# Side-chain swaps in a minibinder for HPr

The target is an HPr family phosphocarrier protein from Eubacteriales.

Target sequence: MKQLEFTIVDPLGIHARPAGQLCKAVGTMGSAVKLAAGEKEVDARRIMSVMGLGIKGGATVRFTLEGESEEADAEKLAATLQEIGLV

Its site is mostly helical. One stretch holds Ala16, Arg17, Gly20, Gln21 and Lys24, and another holds Ile47, Met48, Ser49, Met51 and Gly52. Arg46 lies in a loop and Lys40 in a strand.

The binder has 92 residues and faces this site with helices 2 and 5.

Starting sequence: SNVERKGREAVRILRKAFAEVRRRKPRADSYEVANDVLEEVLKSGEIRRLANAEDMKKIVENYRKLVRSPLDRYILNMLAVLHYRFEDEENQ

Here is the predicted structure of the unmutated complex.
């Protein structure tokens, strides 16, 4: 199990476009990926669930990765978040 | 206008699908219902045949002004995802 924390820097938070890009990237991973904001946690493959968290700019979020490839997937996730401008 | 008619039809399709999925999964979280609706609508191509990415952009902008209920917000978010998906597809 790998846990990563990030602060969201996009002033609009995780809106439809970055949510779609994130979910697409997570969809290519072998790991189970959860995204948490506060007390709510959702499957990061499910775009409506991710958007339903209502994550705004400046929020701190936590990803939990679990699987055989979790180390590599964690590195890919961090790179993806930077590439799409969420962090 | 033609975009307004397309918007009303797109919303009707999403509301109908939402009700249908809700009947099949009465205890599911509404965002999970919305995930299933999006998957079904994208697979069927019904809204894609109705509206292109430019239409969807205007539909989203117009519908954002009409949001009153939680269901309206689920619909708005689904429309926004459809806009992103159609835009992405057209730019390939």
């Amino acid at each position: 199990m790998k846990q990563l924390e990030f602060t969201i820097v996009d002033p609009l938070g995780i809106h439809a476009r970055p949510a779609g890009q994130l979910c697409k990237a997570v969809g290519t991973m072998g790991s189970a990926v959860k995204l948490a904001a506060g007390e709510k946690e959702v499957d990061a493959r499910r775009i409506m669930s991710v958007m339903g968290l209502g994550i705004k700019g400046g929020a701190t979020v936590r990803f939990t990765l679990e699987g055989e490839s979790e180390e590599a997937d964690a590195e890919k996730l961090a790179a993806t978040l930077q590439e799409i401008g969420l962090v | 206008s033609n975009v307004e008619r397309k918007g009303r039809e797109a919303v009707r399709i999403l509301r109908k699908a939402f009700a249908e999925v809700r009947r099949r999964k009465p205890r599911a979280d509404s965002y999970e219902v919305a995930n299933d609706v999006l998957e079904e609508v994208l697979k069927s191509g019904e809204i894609r045949r109705l509206a292109n990415a430019e239409d969807m952009k205007k539909i989203v902008e117009n519908y954002r002004k009409l949001v009153r209920s939680p269901l309206d917000r689920y619909i708005l978010n689904m429309l926004a995802v459809l806009h992103y998906r159609f835009e992405d597809e057209e730019n390939q």

All structures and binding outcomes here are predictions, with no affinity measurements behind them. Each trial makes one or more swaps in the parent sequence, meaning the best binder so far, and is compared with it.

## Around target Met48 and the flanking arginines

Problem 1. Is predicted binding lost with A34V+V81M?

Solution. Yes, it declines sharply. In the parent sequence, Ala34 on helix 2 rests against target Met48, and Val81 on helix 5 meets target Ile47 and Met51. Both swaps add bulk and may crowd this hydrophobic patch. The variant cannot be placed reliably on the target, however, so there are no new contacts to check that idea against.

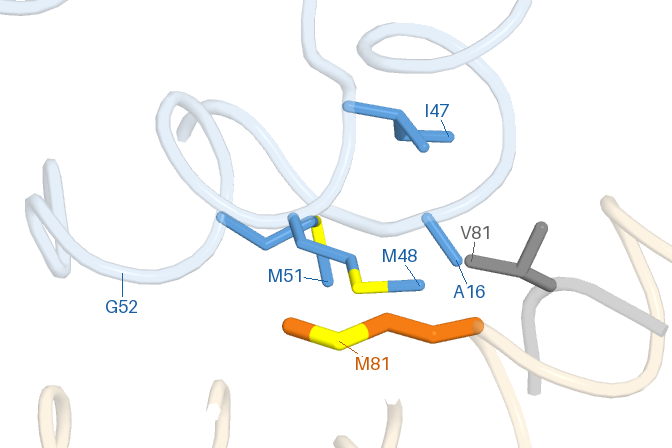
V81M near target Ile47, Met48 and Met51, with the old side chain gray, the new one orange and target residues blue. Dashes in these pictures mark polar contacts in a single prediction; a bond that most other predictions lack is treated as absent in the text.

Problem 2. Can E32Y+V81Y be regarded as beneficial for engagement of the target?

Solution. No, it is predicted to be detrimental. Glu32 on binder helix 2 forms a salt bridge with target Arg46 and a hydrogen bond to target Ser49, whereas uncharged tyrosine only lies against the arginine. Binder Tyr81 keeps target Ile47 but loses Met51. Binder Asn35 and Asp36 also lose polar links, which new contacts from binder Tyr31 apparently cannot offset.

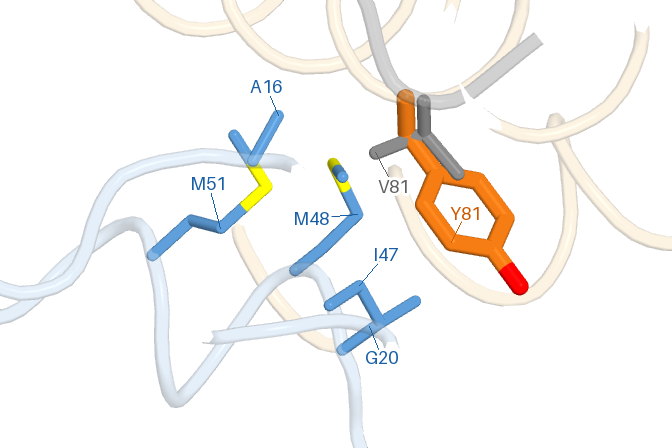
V81Y near target Ile47, Met48 and Met51.

Problem 3. Does E32Q+E87W bring about stronger binding than that of the parent sequence?

Solution. No, modelled binding weakens. Binder Gln32 only grazes target Arg46 and Ser49. On helix 5, Glu87 pairs with target Arg17, but tryptophan there finds no lasting partner. Each swap removes a negative charge facing an arginine, so either could account for the decline.

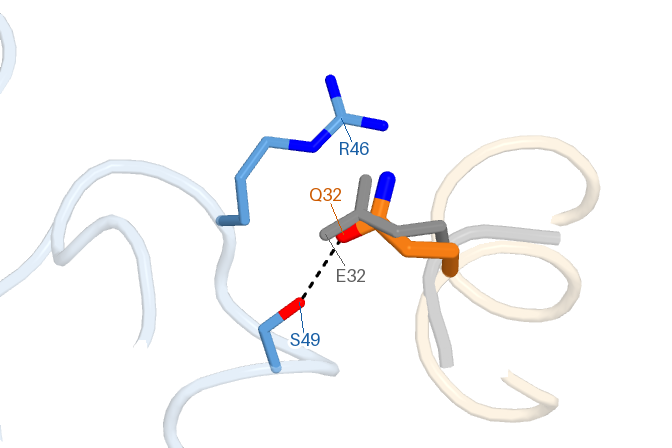
E32Q beside target Arg46 and Ser49.

Problem 4. Is binding lost with E32I+E87Y?

Solution. Yes, computed binding declines. The same salt bridges disappear: binder Ile32 has no persistent contact, and binder Tyr87 merely brushes target Arg17. Binder Tyr31 gains contact with target Ser49, but the result again suggests that at least one of the acids is useful.

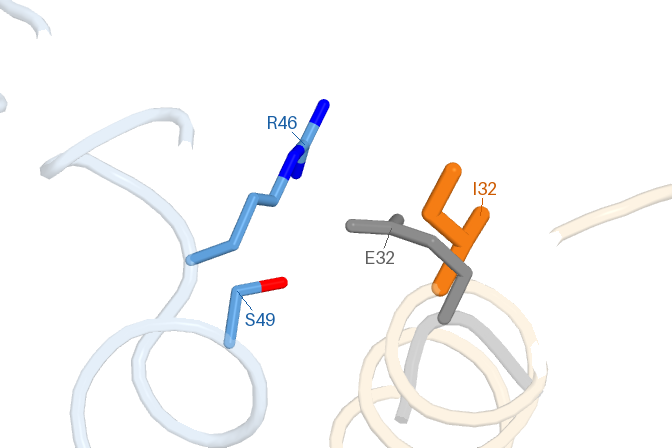
E32I beside target Arg46 and Ser49.

## The side chains enclosing target Met48

Problem 5. Can M78L be regarded as beneficial for engagement of the target?

Solution. Yes, it is predicted to be beneficial, and Leu78 enters the parent sequence. This helix 5 position sits against target Met48 before and after, so the contacts alone do not explain the gain. Leucine is similarly hydrophobic but less flexible than methionine, and may offer a better-defined surface.

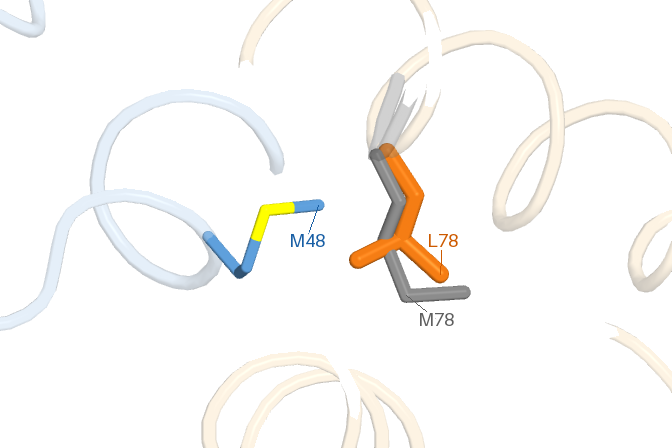
M78L beside target Met48.

Problem 6. Does Y31W+L38A bring about stronger binding than that of the parent sequence?

Solution. No, predicted binding weakens greatly. On binder helix 2, Trp31 covers target Met48 and Gly52 as tyrosine does, but Ala38 hardly reaches the Met48 side chain that leucine touches. A new salt bridge from binder Glu39 to target Arg46 does not compensate. Lost hydrophobic packing at position 38 is a plausible cause, though the swaps are not separated here.

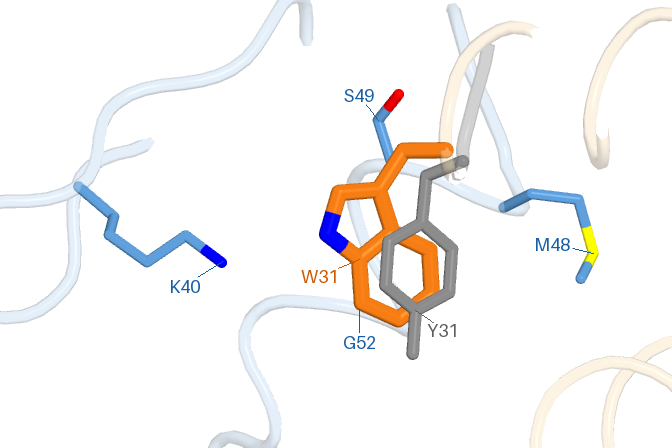
Y31W near target Lys40, Met48, Ser49 and Gly52.

Problem 7. Is binding lost with A34D+L38V?

Solution. Yes, modelled binding falls steeply. Binder Ala34 and Leu38 both adjoin target Met48 in the parent sequence, while the variant yields no trustworthy arrangement of the complex. Aspartate would put a charge against a nonpolar side chain and valine would shorten the reach toward it, so either may be costly.

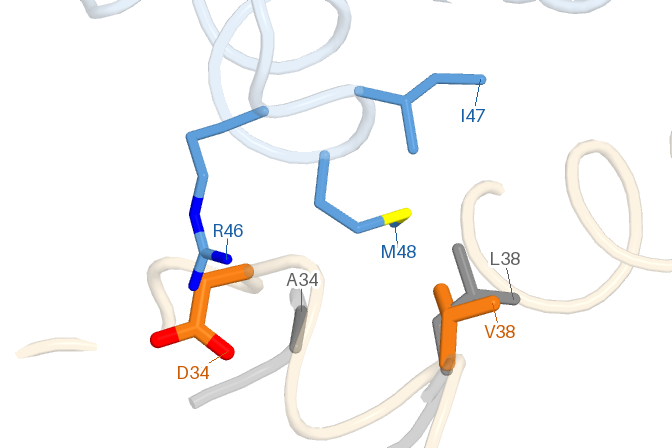
A34D+L38V laid onto the parent sequence's pose, near target Arg46, Ile47 and Met48.

## Facing target Arg46 to Ser49 and the Arg17 helix

Problem 8. Can N35D+Y84W be regarded as beneficial for engagement of the target?

Solution. Yes, predicted binding improves, and both swaps are carried forward. Asn35 on binder helix 2 already hydrogen-bonds to target Ser49 and the Met48 backbone. Asp35 keeps these bonds, adds a salt bridge with target Arg46, and also engages the backbone of target Ile47 and Ser49. A carboxylate suits the start of a helix, where backbone NH groups lack partners.

On helix 5, Trp84 retains tyrosine's contacts with target Arg17 and Gly20 and extends to Gln21 and Lys24. Elsewhere, binder Glu39 replaces Glu32 in pairing with target Arg46, and binder Leu38 loses contact with target Met48. This trial cannot divide the credit between the swaps.

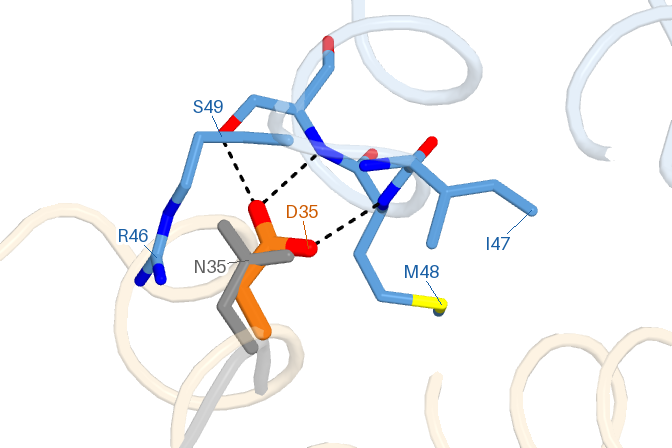
N35D beside target Arg46, Ile47, Met48 and Ser49.

Problem 9. Does D35Y+W84V bring about stronger binding than that of the parent sequence?

Solution. No, computed binding is far weaker. Binder Tyr35 touches target Met48 but makes none of aspartate's polar bonds, and binder Asp36 and Glu39 lose their salt bridges with target Arg46. The smaller binder Val84 meets target Ala16 and Arg17, giving up Gly20, Gln21 and Lys24. These losses probably outweigh a new pairing of binder Asp88 with target Arg17.

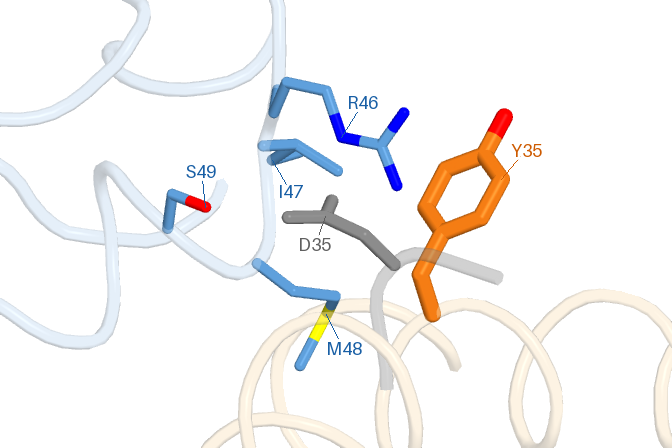
D35Y beside target Arg46, Ile47, Met48 and Ser49.

Problem 10. Is binding lost with D35S?

Solution. Yes, predicted binding drops sharply. Binder Ser35 still lies against target Arg46 and Met48, but the salt bridge and hydrogen bonds at this position vanish. Binder Glu32 gains a backbone hydrogen bond with target Arg46, and binder Trp84 loses target Lys24. This lone swap isolates position 35 and suggests that the carboxylate supplies much that a short, neutral hydroxyl cannot.

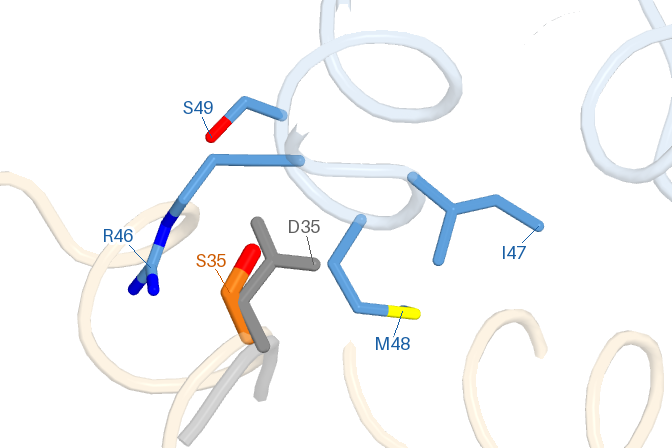
D35S beside target Arg46, Ile47, Met48 and Ser49.

Problem 11. Can E32Y be regarded as beneficial for engagement of the target?

Solution. No, it is computed to be detrimental. In this parent sequence Glu32 only skims target Arg46 and Ser49, while Tyr32 leans on that arginine and forms a backbone hydrogen bond with it. However, binder Glu39 loses its salt bridge to target Arg46, and binder Trp84 loses target Lys24. Negative charge near the arginine may help even without a steady direct pairing.

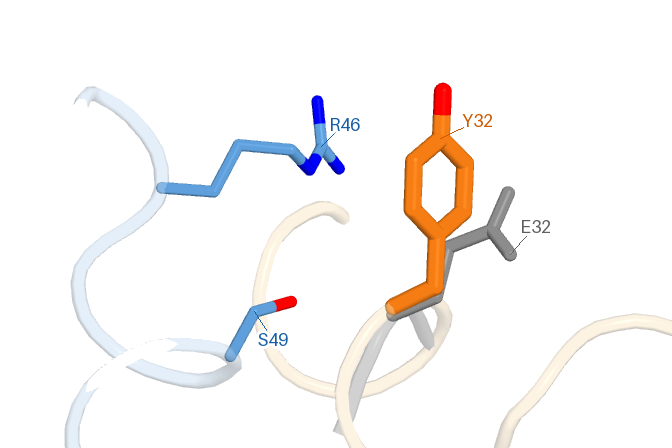
E32Y beside target Arg46 and Ser49.

## The rim and centre of the interface

Problem 12. Does Y74V+D88E bring about stronger binding than that of the parent sequence?

Solution. Yes, stronger binding is predicted, and both helix 5 swaps are kept. Binder position 74 has only glancing contact with target Met48 either way. Binder Asp88 forms a salt bridge with target Lys24, whereas Glu88 just brushes Lys24 and Arg17. Binder Leu38 regains target Met48, but binder Trp84 loses target Gln21 and Lys24, and binder Glu39 loses its pairing with target Arg46. The contacts do not clearly explain the improvement.

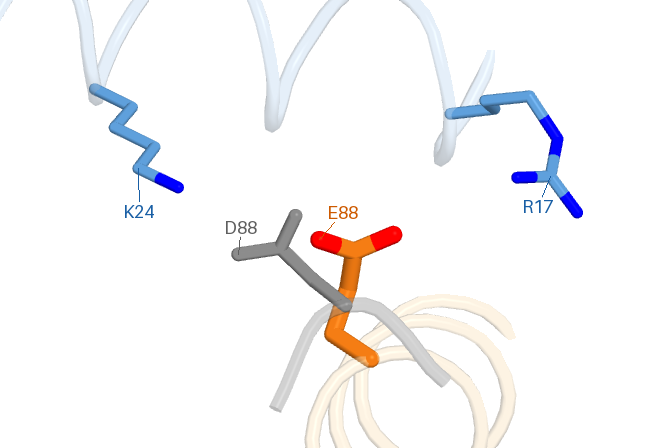
D88E near target Arg17 and Lys24.

Problem 13. Is binding lost with A17R+Y31W?

Solution. No, modelled binding is roughly preserved, and the parent sequence stays as it is. Binder position 17, on helix 1, makes no sustained target contact as alanine or arginine. Binder Trp31 meets target Met48 and Gly52 just as tyrosine does. Either flat ring seems to suit the space above a glycine, which points toward L38A as the likelier problem in trial 6.

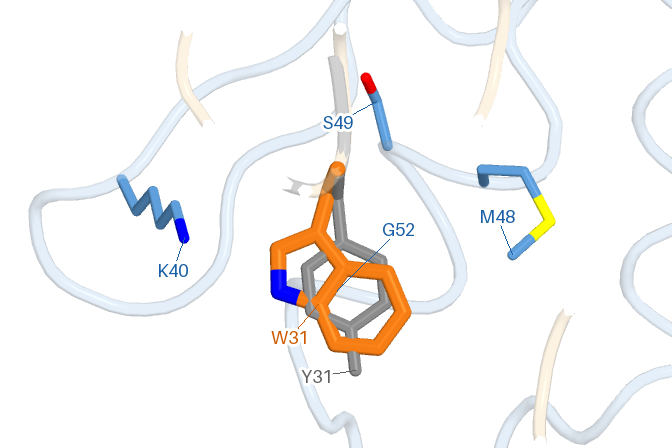
Y31W near target Lys40, Met48, Ser49 and Gly52.

Problem 14. Can Y31Q+D35Y be regarded as beneficial for engagement of the target?

Solution. No, it is predicted to be highly detrimental. Binder Gln31 keeps target Met48 and Gly52 and adds Ser49. Binder Tyr35 touches target Arg46 and Met48 without aspartate's polar bonds, and binder Asp36 loses its salt bridge. This fits the other losses at position 35, although removing the ring at position 31 may contribute.

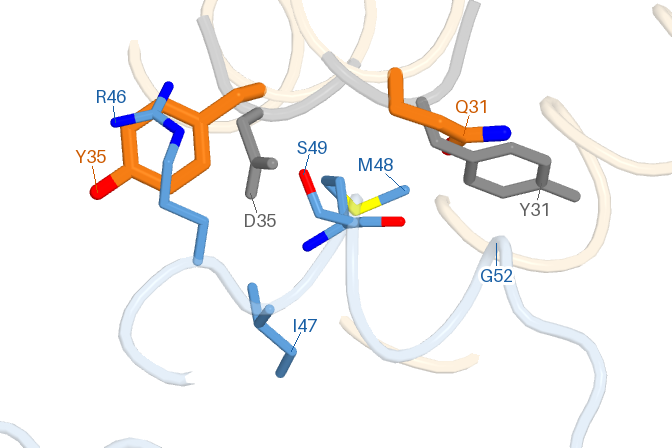
Y31Q+D35Y near target Arg46, Met48, Ser49 and Gly52.

Problem 15. Does D35S+L38A bring about stronger binding than that of the parent sequence?

Solution. No, computed binding weakens greatly. Binder Ser35 hydrogen-bonds to the backbone of target Met48 and Ser49, but lacks the Arg46 salt bridge and the bond to Ile47. Binder Ala38 scarcely reaches target Met48. New links from binder Glu32 and Glu39 to target Arg46 seem to be poor substitutes.

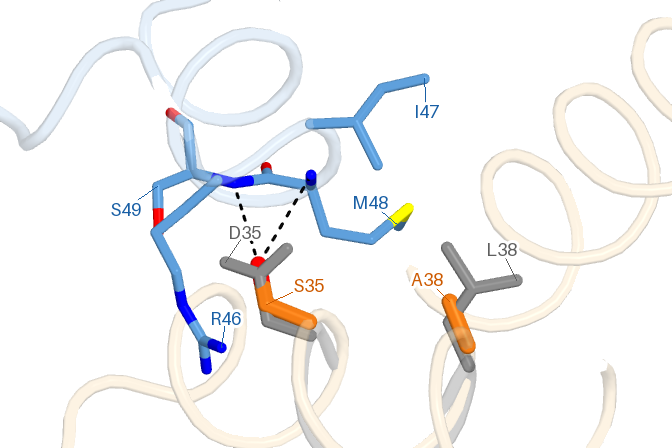
D35S+L38A near target Arg46, Ile47, Met48 and Ser49.

Problem 16. Is binding lost with F18W+W84Y?

Solution. No, predicted binding is about the same, and neither swap is kept. Binder position 18, on helix 1, has no stable target contact before or after. Binder Tyr84 rests against target Arg17 and Gly20, as tryptophan does. Either ring appears adequate, which suggests, without proving, that N35D drives the gain in trial 8.

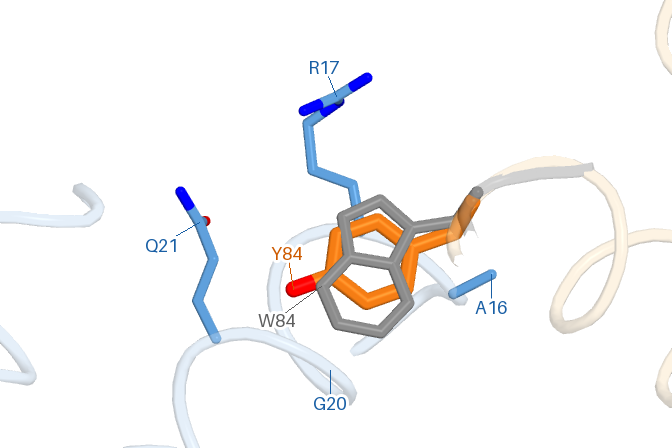
W84Y near target Ala16, Arg17, Gly20 and Gln21.

## The interface as a whole

The best design is the one from trial 12. It differs from the start by N35D+Y74V+M78L+Y84W+D88E and is predicted to bind far better, with a confidently modelled interface.

Final sequence: SNVERKGREAVRILRKAFAEVRRRKPRADSYEVADDVLEEVLKSGEIRRLANAEDMKKIVENYRKLVRSPLDRVILNLLAVLHWRFEEEENQ

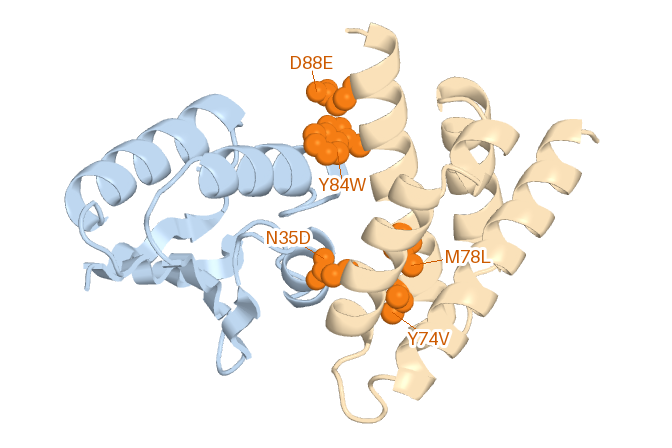
The final complex, with the target pale blue, the binder pale orange and side chains that differ from the start as orange spheres.

The predictions most clearly favor aspartate at binder position 35, where it pairs with target Arg46 and accepts hydrogen bonds from the start of the adjoining helix. They also favor keeping acids near the target's arginines: binder Glu32 and Asp36 by Arg46, and binder Glu87 by Arg17.

Around target Met48, they favor a close hydrophobic fit from the binder, with a small Ala34, leucines at 38 and 78, and a compact Val81. Tyrosine or tryptophan serves at binder positions 31 and 84, over target Gly52 and Gly20 respectively.

The predictions argue against serine or tyrosine at binder position 35 and against removing the acid at 32. On the evidence of paired swaps only, they also disfavor bulk or charge at 34, a shorter side chain at 38, a larger one at 81 and an aromatic at 87.